A binder for this site on an acetyltransferase family protein from Eubacteriales had to cover greasy side chains set among charged ones. The target's helices presented Phe8, Val16, Tyr17, Ile28 and Leu29 along with Arg21 and Asp43, while a loop placed Leu39 between Glu37 and Asp40.

Target sequence: MKFEIKHFSDLTSSEVYSIARVRANVFILEQNILDEEDLDGIDLDAYHVFLKDEDIIAYCRILKPGAAYKDASIGRVLVAKEHRKKGIAEKMMIEAVKFIFEEMNENSITISAQEYVSRLYESIGFVKIGEVYDEVGIPHIKMTLVK

The starting minibinder, 65 residues long: MSEYTKKNREVYELIFKELAKQKNLTAEQFLKLYSILLYAYFVEGKGTEEDIKEITKSFKKHYGV

This is the structural model for those sequences.
Amino acid sequence: MKFEIKHFSDLTSSEVYSIARVRANVFILEQNILDEEDLDGIDLDAYHVFLKDEDIIAYCRILKPGAAYKDASIGRVLVAKEHRKKGIAEKMMIEAVKFIFEEMNENSITISAQEYVSRLYESIGFVKIGEVYDEVGIPHIKMTLVK
Amino acid sequence: MSEYTKKNREVYELIFKELAKQKNLTAEQFLKLYSILLYAYFVEGKGTEEDIKEITKSFKKHYGV
């Protein structure tokens, strides 16, 4: 299983198309997240992590320190519906964390995690901080990983 | 699937059909066109195939592509 990690400036137009399509299918069309724009203006300076088998079947976005939090962050985590419950998200998050620590030379990561999936992030080493809050109508909790 | 979700899926498919035809856009221009097409649909109610094609044509004229 080989994840690609590319800064936006290294994406082809075809890759941007595929990323936009899978994010729309999952967040907008499946999850009905319509109250906030999926295109939030920070894609242009982010790293895009994806697993491709003709189509993108898993994706997340790595944000540099200062974009969402003072720490680096990971968001837009998805696995295409037909590929779920196969451990792909866990493997992808491990690769993203490795990239942040080893290639970006960062020491800490902060995420806003959907609460019911927080056990996955805890198994990777993330720790919950603060209290559960609502984000786009879905319970979330802030989590950090320091190394 | 609700009628609202069914309509959004239909419009998204039309948008991505048009985006797939674009050969000479940079990645940044591609993302900007997508953002404009979404705004046109969700804010201005412009979601027909004709709307999408006209907006795309105007965008390409503006950027000389």

All structures and binding effects here were computed, with nothing measured at the bench. The binder met the target mainly through its first two helices, and each variant was made from the incumbent, the best design up to that point.

Mutating Ala27 to Ile, in binder helix 2, sharply decreased predicted affinity. The alanine had rested against target Phe8, and the variant could not be placed reliably on the target. A branched side chain may have been too bulky there, and Ala27 stayed.

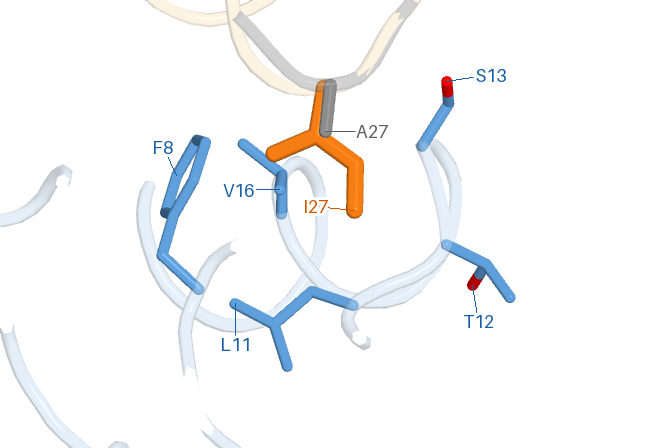
Ala27 to Ile, overlaid on the earlier pose, with the old side chain gray, the new one orange and target residues including Phe8, Ser13 and Val16 blue. Throughout, dashed lines are the polar contacts of just the one model drawn; a bond that most other predictions lack is treated as absent in the text.

Thr5 to Glu together with Leu31 to Tyr produced a large increase in predicted affinity. In helix 1, Glu5 gave up threonine's hydrogen bond to target Asn32. In helix 2, Leu31 had touched target Phe8, Val16 and Leu39; tyrosine lost Val16 but reached Leu44 and hydrogen-bonded to Asp43. Binder Phe42 also met target Asp35. Tyrosine, with its nonpolar ring and polar tip, looked the likelier contributor, although the mutations were not separated. Both entered the incumbent.

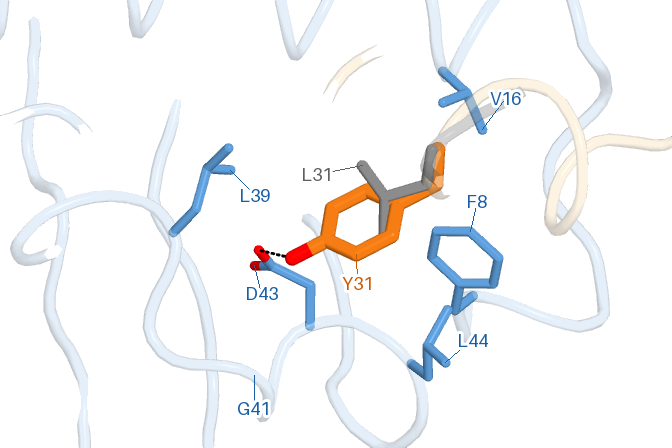
Leu31 to Tyr among target Phe8, Val16, Leu39, Asp43 and Leu44.

With Glu13 to Phe, in helix 1, predicted affinity decreased. Glutamate had formed a salt bridge with target Arg21, whereas the uncharged ring found no lasting partner. Other contacts shifted too, but losing the charge pair was the simplest explanation.

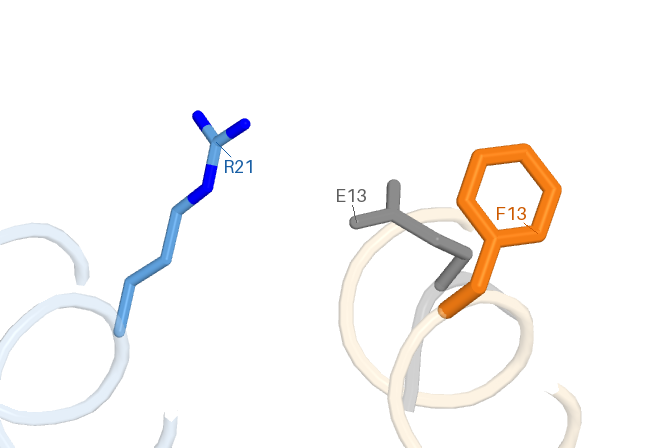
Glu13 to Phe beside target Arg21.

Arg9 to Lys, a turn away, decreased predicted affinity as well. Arginine had lain against target Leu29, which the shorter lysine only grazed. Since the charge was preserved, reach or the guanidinium group's hydrogen bonding probably mattered. The incumbent stood.

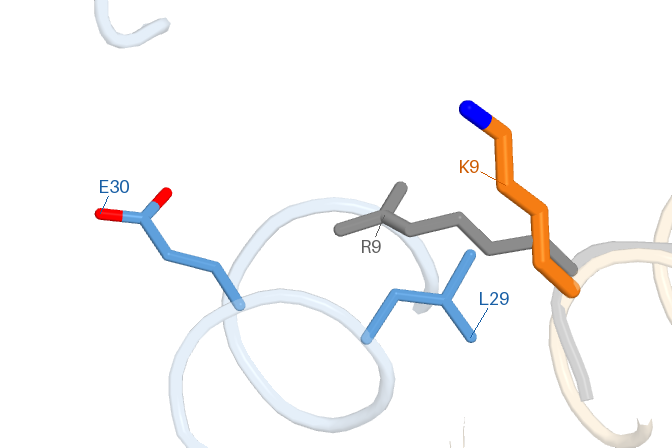
Arg9 to Lys near target Leu29 and Glu30.

Pairing Tyr12 to Phe with Phe16 to Lys caused a steep decrease in predicted affinity, and no dependable complex emerged. In the incumbent's helix 1, Tyr12 covered target Ala24, Ile28 and Leu29, while Phe16 lay across target Tyr17, Ala20, Arg21 and Ala24. Putting a positive charge on that largely nonpolar patch, beside an arginine, was the more plausible culprit, though neither mutation was tested alone.

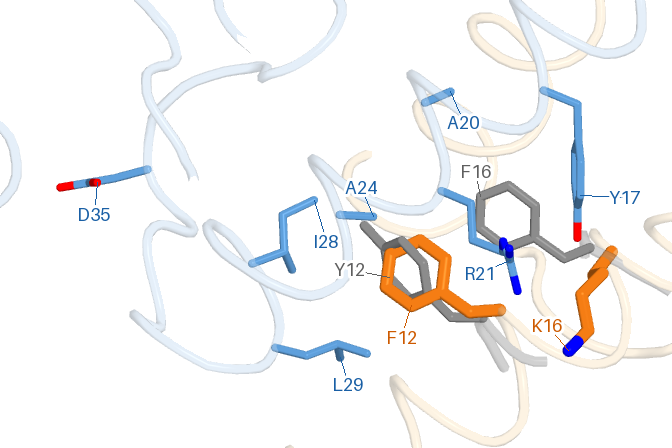
Tyr12 to Phe and Phe16 to Lys with target Tyr17, Ala20, Arg21, Ala24, Ile28 and Leu29.

Phe30 to Met, in helix 2, greatly increased predicted affinity. The ring had leaned on target Tyr17, whereas methionine settled against Ser13 and Val16. Its flexible chain presumably fitted this part of the target helix better, even though binder Ala27 lost a backbone hydrogen bond to target Ser13. This variant became the incumbent.

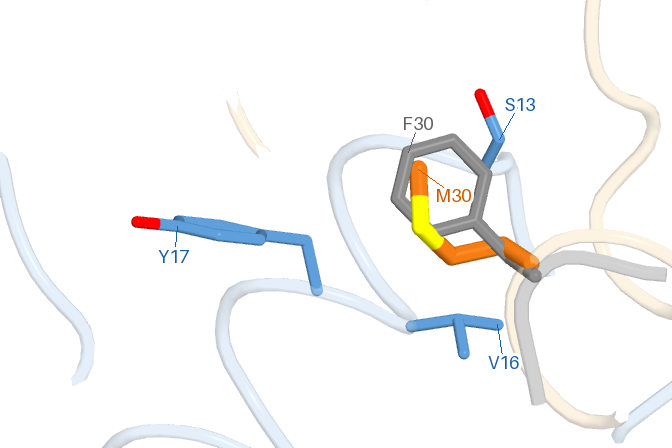
Phe30 to Met with target Ser13, Val16 and Tyr17.

When Tyr12 to Leu was combined with Tyr34 to Gly, predicted affinity increased. Leu12 held on to target Ile28 and Leu29 but not Ala24, and Gly34, in helix 2, surrendered nearly all of tyrosine's contact with target Ala20 and Leu39. Binder Arg9 lost a hydrogen bond to the backbone of target Leu29. In exchange, binder Met30 reached target Tyr17, and binder Tyr31 gained hydrogen bonds to the target backbone at Asp40 and Gly41. Removing bulk may have let the helices seat differently. Both mutations were carried forward.

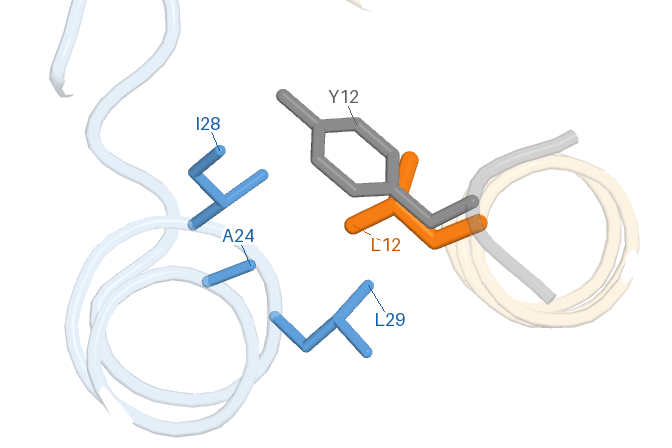
Tyr12 to Leu facing target Ala24, Ile28 and Leu29.

Leu12 to Met plus Tyr31 to Met decreased predicted affinity substantially. Met12 added contact with target Ala24. Met31 still touched target Phe8, Val16, Leu39 and Asp43, but the hydrogen bonds to Asp40, Gly41 and Asp43 vanished, as did binder Phe16's backbone hydrogen bond to target Tyr17. The polar losses seemed to outweigh any new packing, and the pair was dropped.

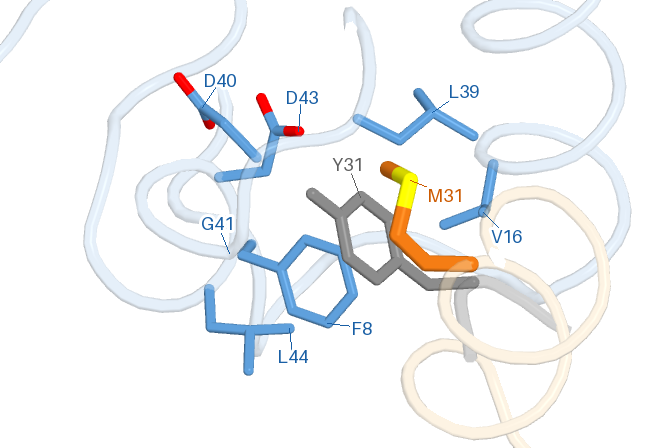
Tyr31 to Met with target Phe8, Leu39, Asp40, Gly41 and Asp43.

Tyr4 to Arg, near the start of helix 1, left predicted affinity about the same. Tyrosine had no persistent contact in the incumbent, and arginine merely brushed target Leu34, so there was apparently little to gain or lose. Tyr4 was retained.

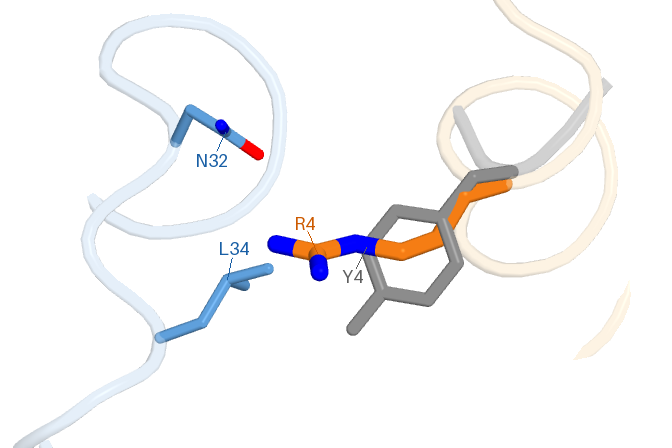
Tyr4 to Arg near target Asn32 and Leu34.

For Tyr4 to Ile, predicted affinity again held steady. Neither side chain engaged the target consistently, which suggested a peripheral position, and the incumbent was unchanged.

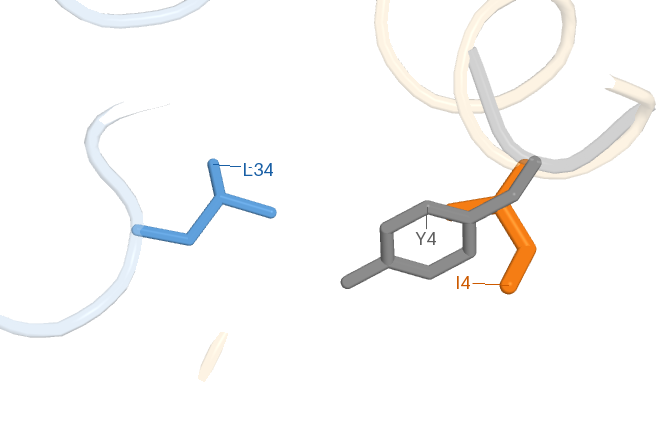
Tyr4 to Ile with target Leu34.

Arg9 to Gln made no appreciable difference to predicted affinity and was not adopted. Neutral glutamine preserved the contact with target Leu29 that lysine had weakened in an earlier incumbent. That contact therefore appeared to count for more than positive charge.

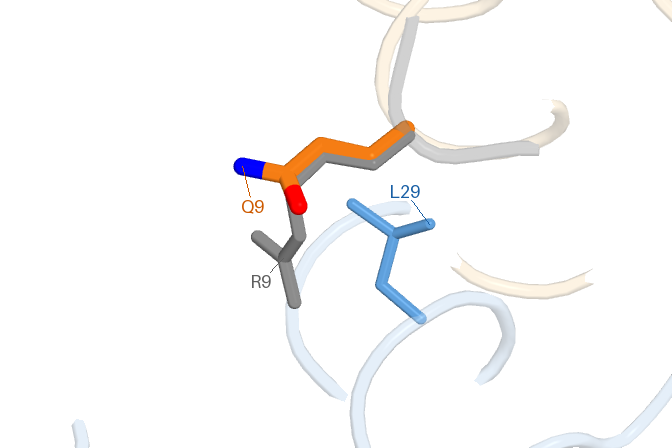
Arg9 to Gln beside target Leu29.

Leu19 to Val with Tyr31 to Met brought a large decrease in predicted affinity, leaving the binding geometry uncertain. In the incumbent, Leu19 of helix 1 leaned on target Tyr17. Valine had less reach and methionine lacked tyrosine's hydroxyl, so either mutation could have contributed.

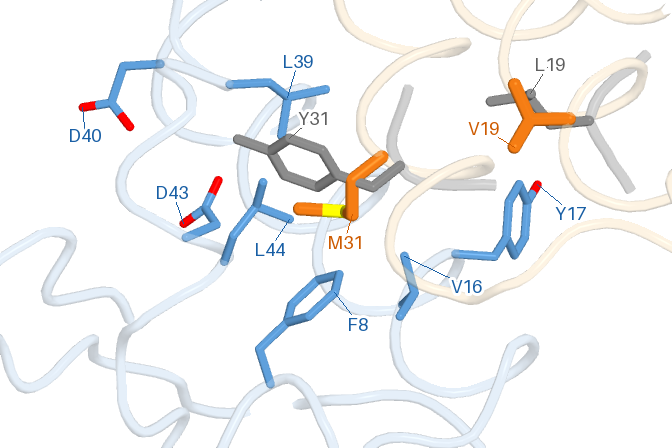
Leu19 to Val and Tyr31 to Met with target Phe8, Tyr17, Leu39 and Asp43.

In the variant carrying Leu25 to Phe and Tyr31 to Ser, predicted affinity decreased heavily, and no convincing bound arrangement was found. Leu25, in a binder loop, had made a backbone hydrogen bond to target Ser13. A larger residue might have disturbed that loop, while serine was probably too short to replace tyrosine's packing or reach its polar partners.

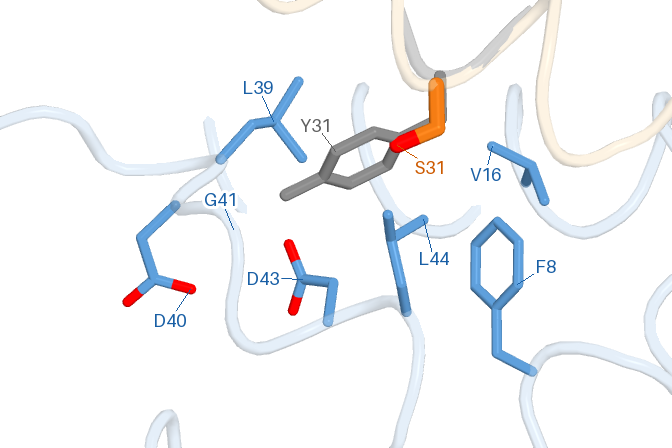
Tyr31 to Ser with target Phe8, Val16, Leu39, Asp40 and Asp43.

Tyr31 to Phe, made alone, strongly decreased predicted affinity. The ring still contacted target Phe8, Leu39, Gly41, Asp43 and Leu44, but no longer hydrogen-bonded to Asp43 or the backbone of Asp40 and Gly41. It also lost target Val16, and binder Phe16's backbone hydrogen bond and binder Ser35's contact with target Leu39 disappeared. Because only the hydroxyl had been removed, this was the cleanest evidence that it helped anchor the modelled interface.

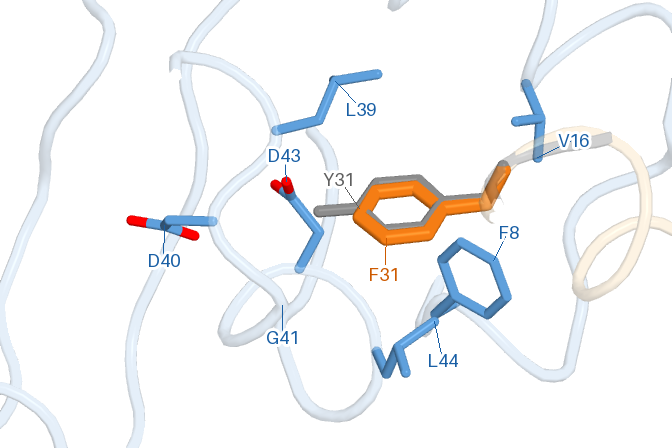
Tyr31 to Phe with target Phe8, Leu39, Asp40, Gly41, Asp43 and Leu44.

After Gly34 to Phe, predicted affinity was essentially unchanged. Where glycine had hardly reached target Leu39, the ring contacted Tyr17, Ala20, Arg21 and Leu39. However, binder Phe16 lost its packing against target Tyr17 and Ala20 while picking up Asn25, and binder Met30 lost target Ser13. The new ring seemed mostly to take over surface already covered, and Gly34 remained.

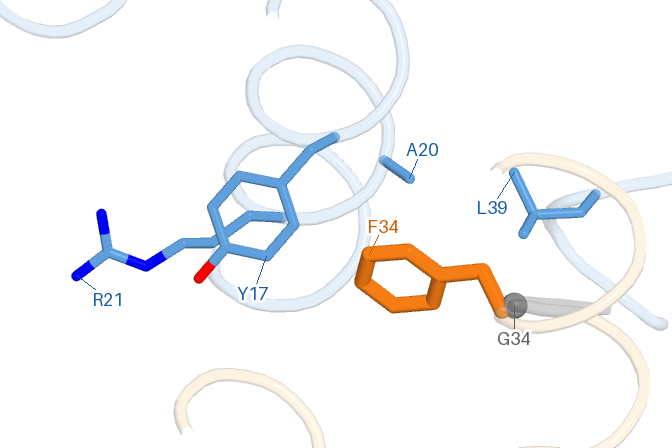
Gly34 to Phe with target Tyr17, Ala20, Arg21 and Leu39.

Met30 to Leu alongside Tyr31 to Leu sharply decreased predicted affinity and gave no trustworthy placement. Leucine could not supply Tyr31's side-chain hydrogen bonds, and its branching may also have spoiled Met30's fit against target Ser13, Val16 and Tyr17. Neither mutation was kept.

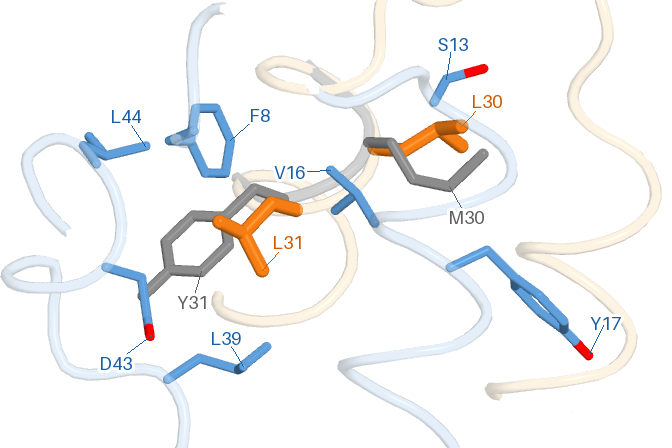
Met30 to Leu and Tyr31 to Leu, overlaid on the earlier pose, with target Phe8, Ser13, Val16, Tyr17 and Asp43.

Combining Ala20 to Gly with Tyr31 to Leu decreased predicted affinity. Binder Gly20, in helix 1, retained little of alanine's contact with target Tyr17. Leu31 stayed against target Phe8, Val16, Leu39 and Leu44 but lacked the hydrogen bonds, a likely cost. The contacts did not explain why this decrease was milder than with Phe31.

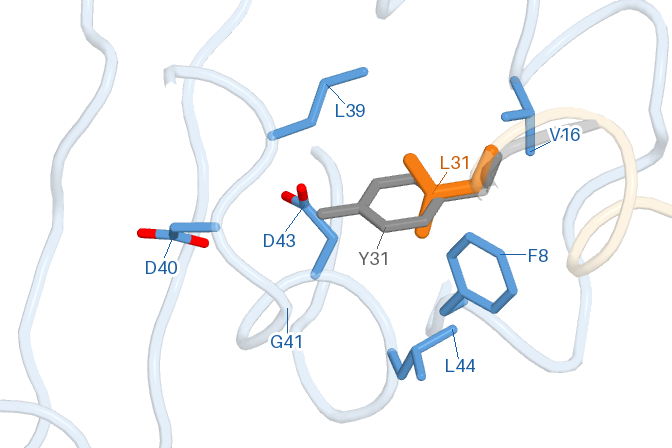
Tyr31 to Leu with target Phe8, Val16, Leu39, Asp43 and Leu44.

The best design overall carried Thr5 to Glu, Tyr12 to Leu, Phe30 to Met, Leu31 to Tyr and Tyr34 to Gly. Its interface was modelled with confidence, and its predicted affinity was far above that of the starting binder.

Final sequence: MSEYEKKNREVLELIFKELAKQKNLTAEQMYKLGSILLYAYFVEGKGTEEDIKEITKSFKKHYGV

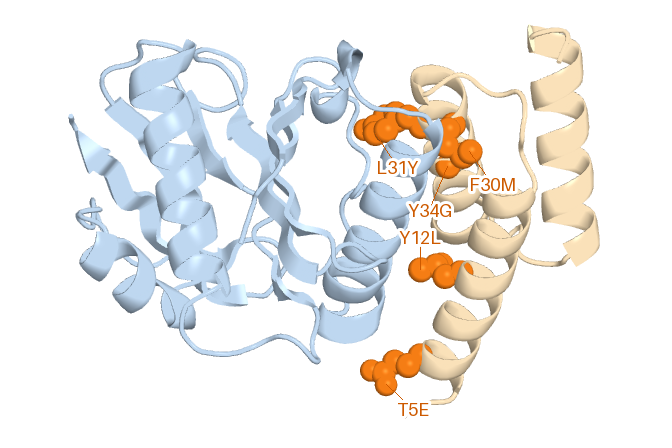
The final complex, with the target pale blue, the binder pale orange and side chains that differ from the start shown as orange spheres.

Above all, the predictions favored tyrosine at binder position 31, with its ring against target Phe8, Val16, Leu39 and Leu44 and its hydroxyl available to Asp43 and the nearby loop backbone. Every variant that replaced it lost predicted affinity. Next door, they preferred flexible Met30 to phenylalanine. Along binder helix 1, the favored design offered nonpolar Leu12, Phe16, Leu19 and Ala20 to the target surface from Tyr17 to Leu29, kept Glu13, which had paired with target Arg21, and accepted arginine or glutamine at position 9 against target Leu29.

Binder positions 4 and 34 tolerated quite different side chains. The predictions argued against isoleucine at binder position 27, lysine at 9, phenylalanine at 13 and, on the evidence of a paired mutation only, lysine at 16. Most consistently, they disfavored trading Tyr31's hydrogen bonds for nonpolar contact alone.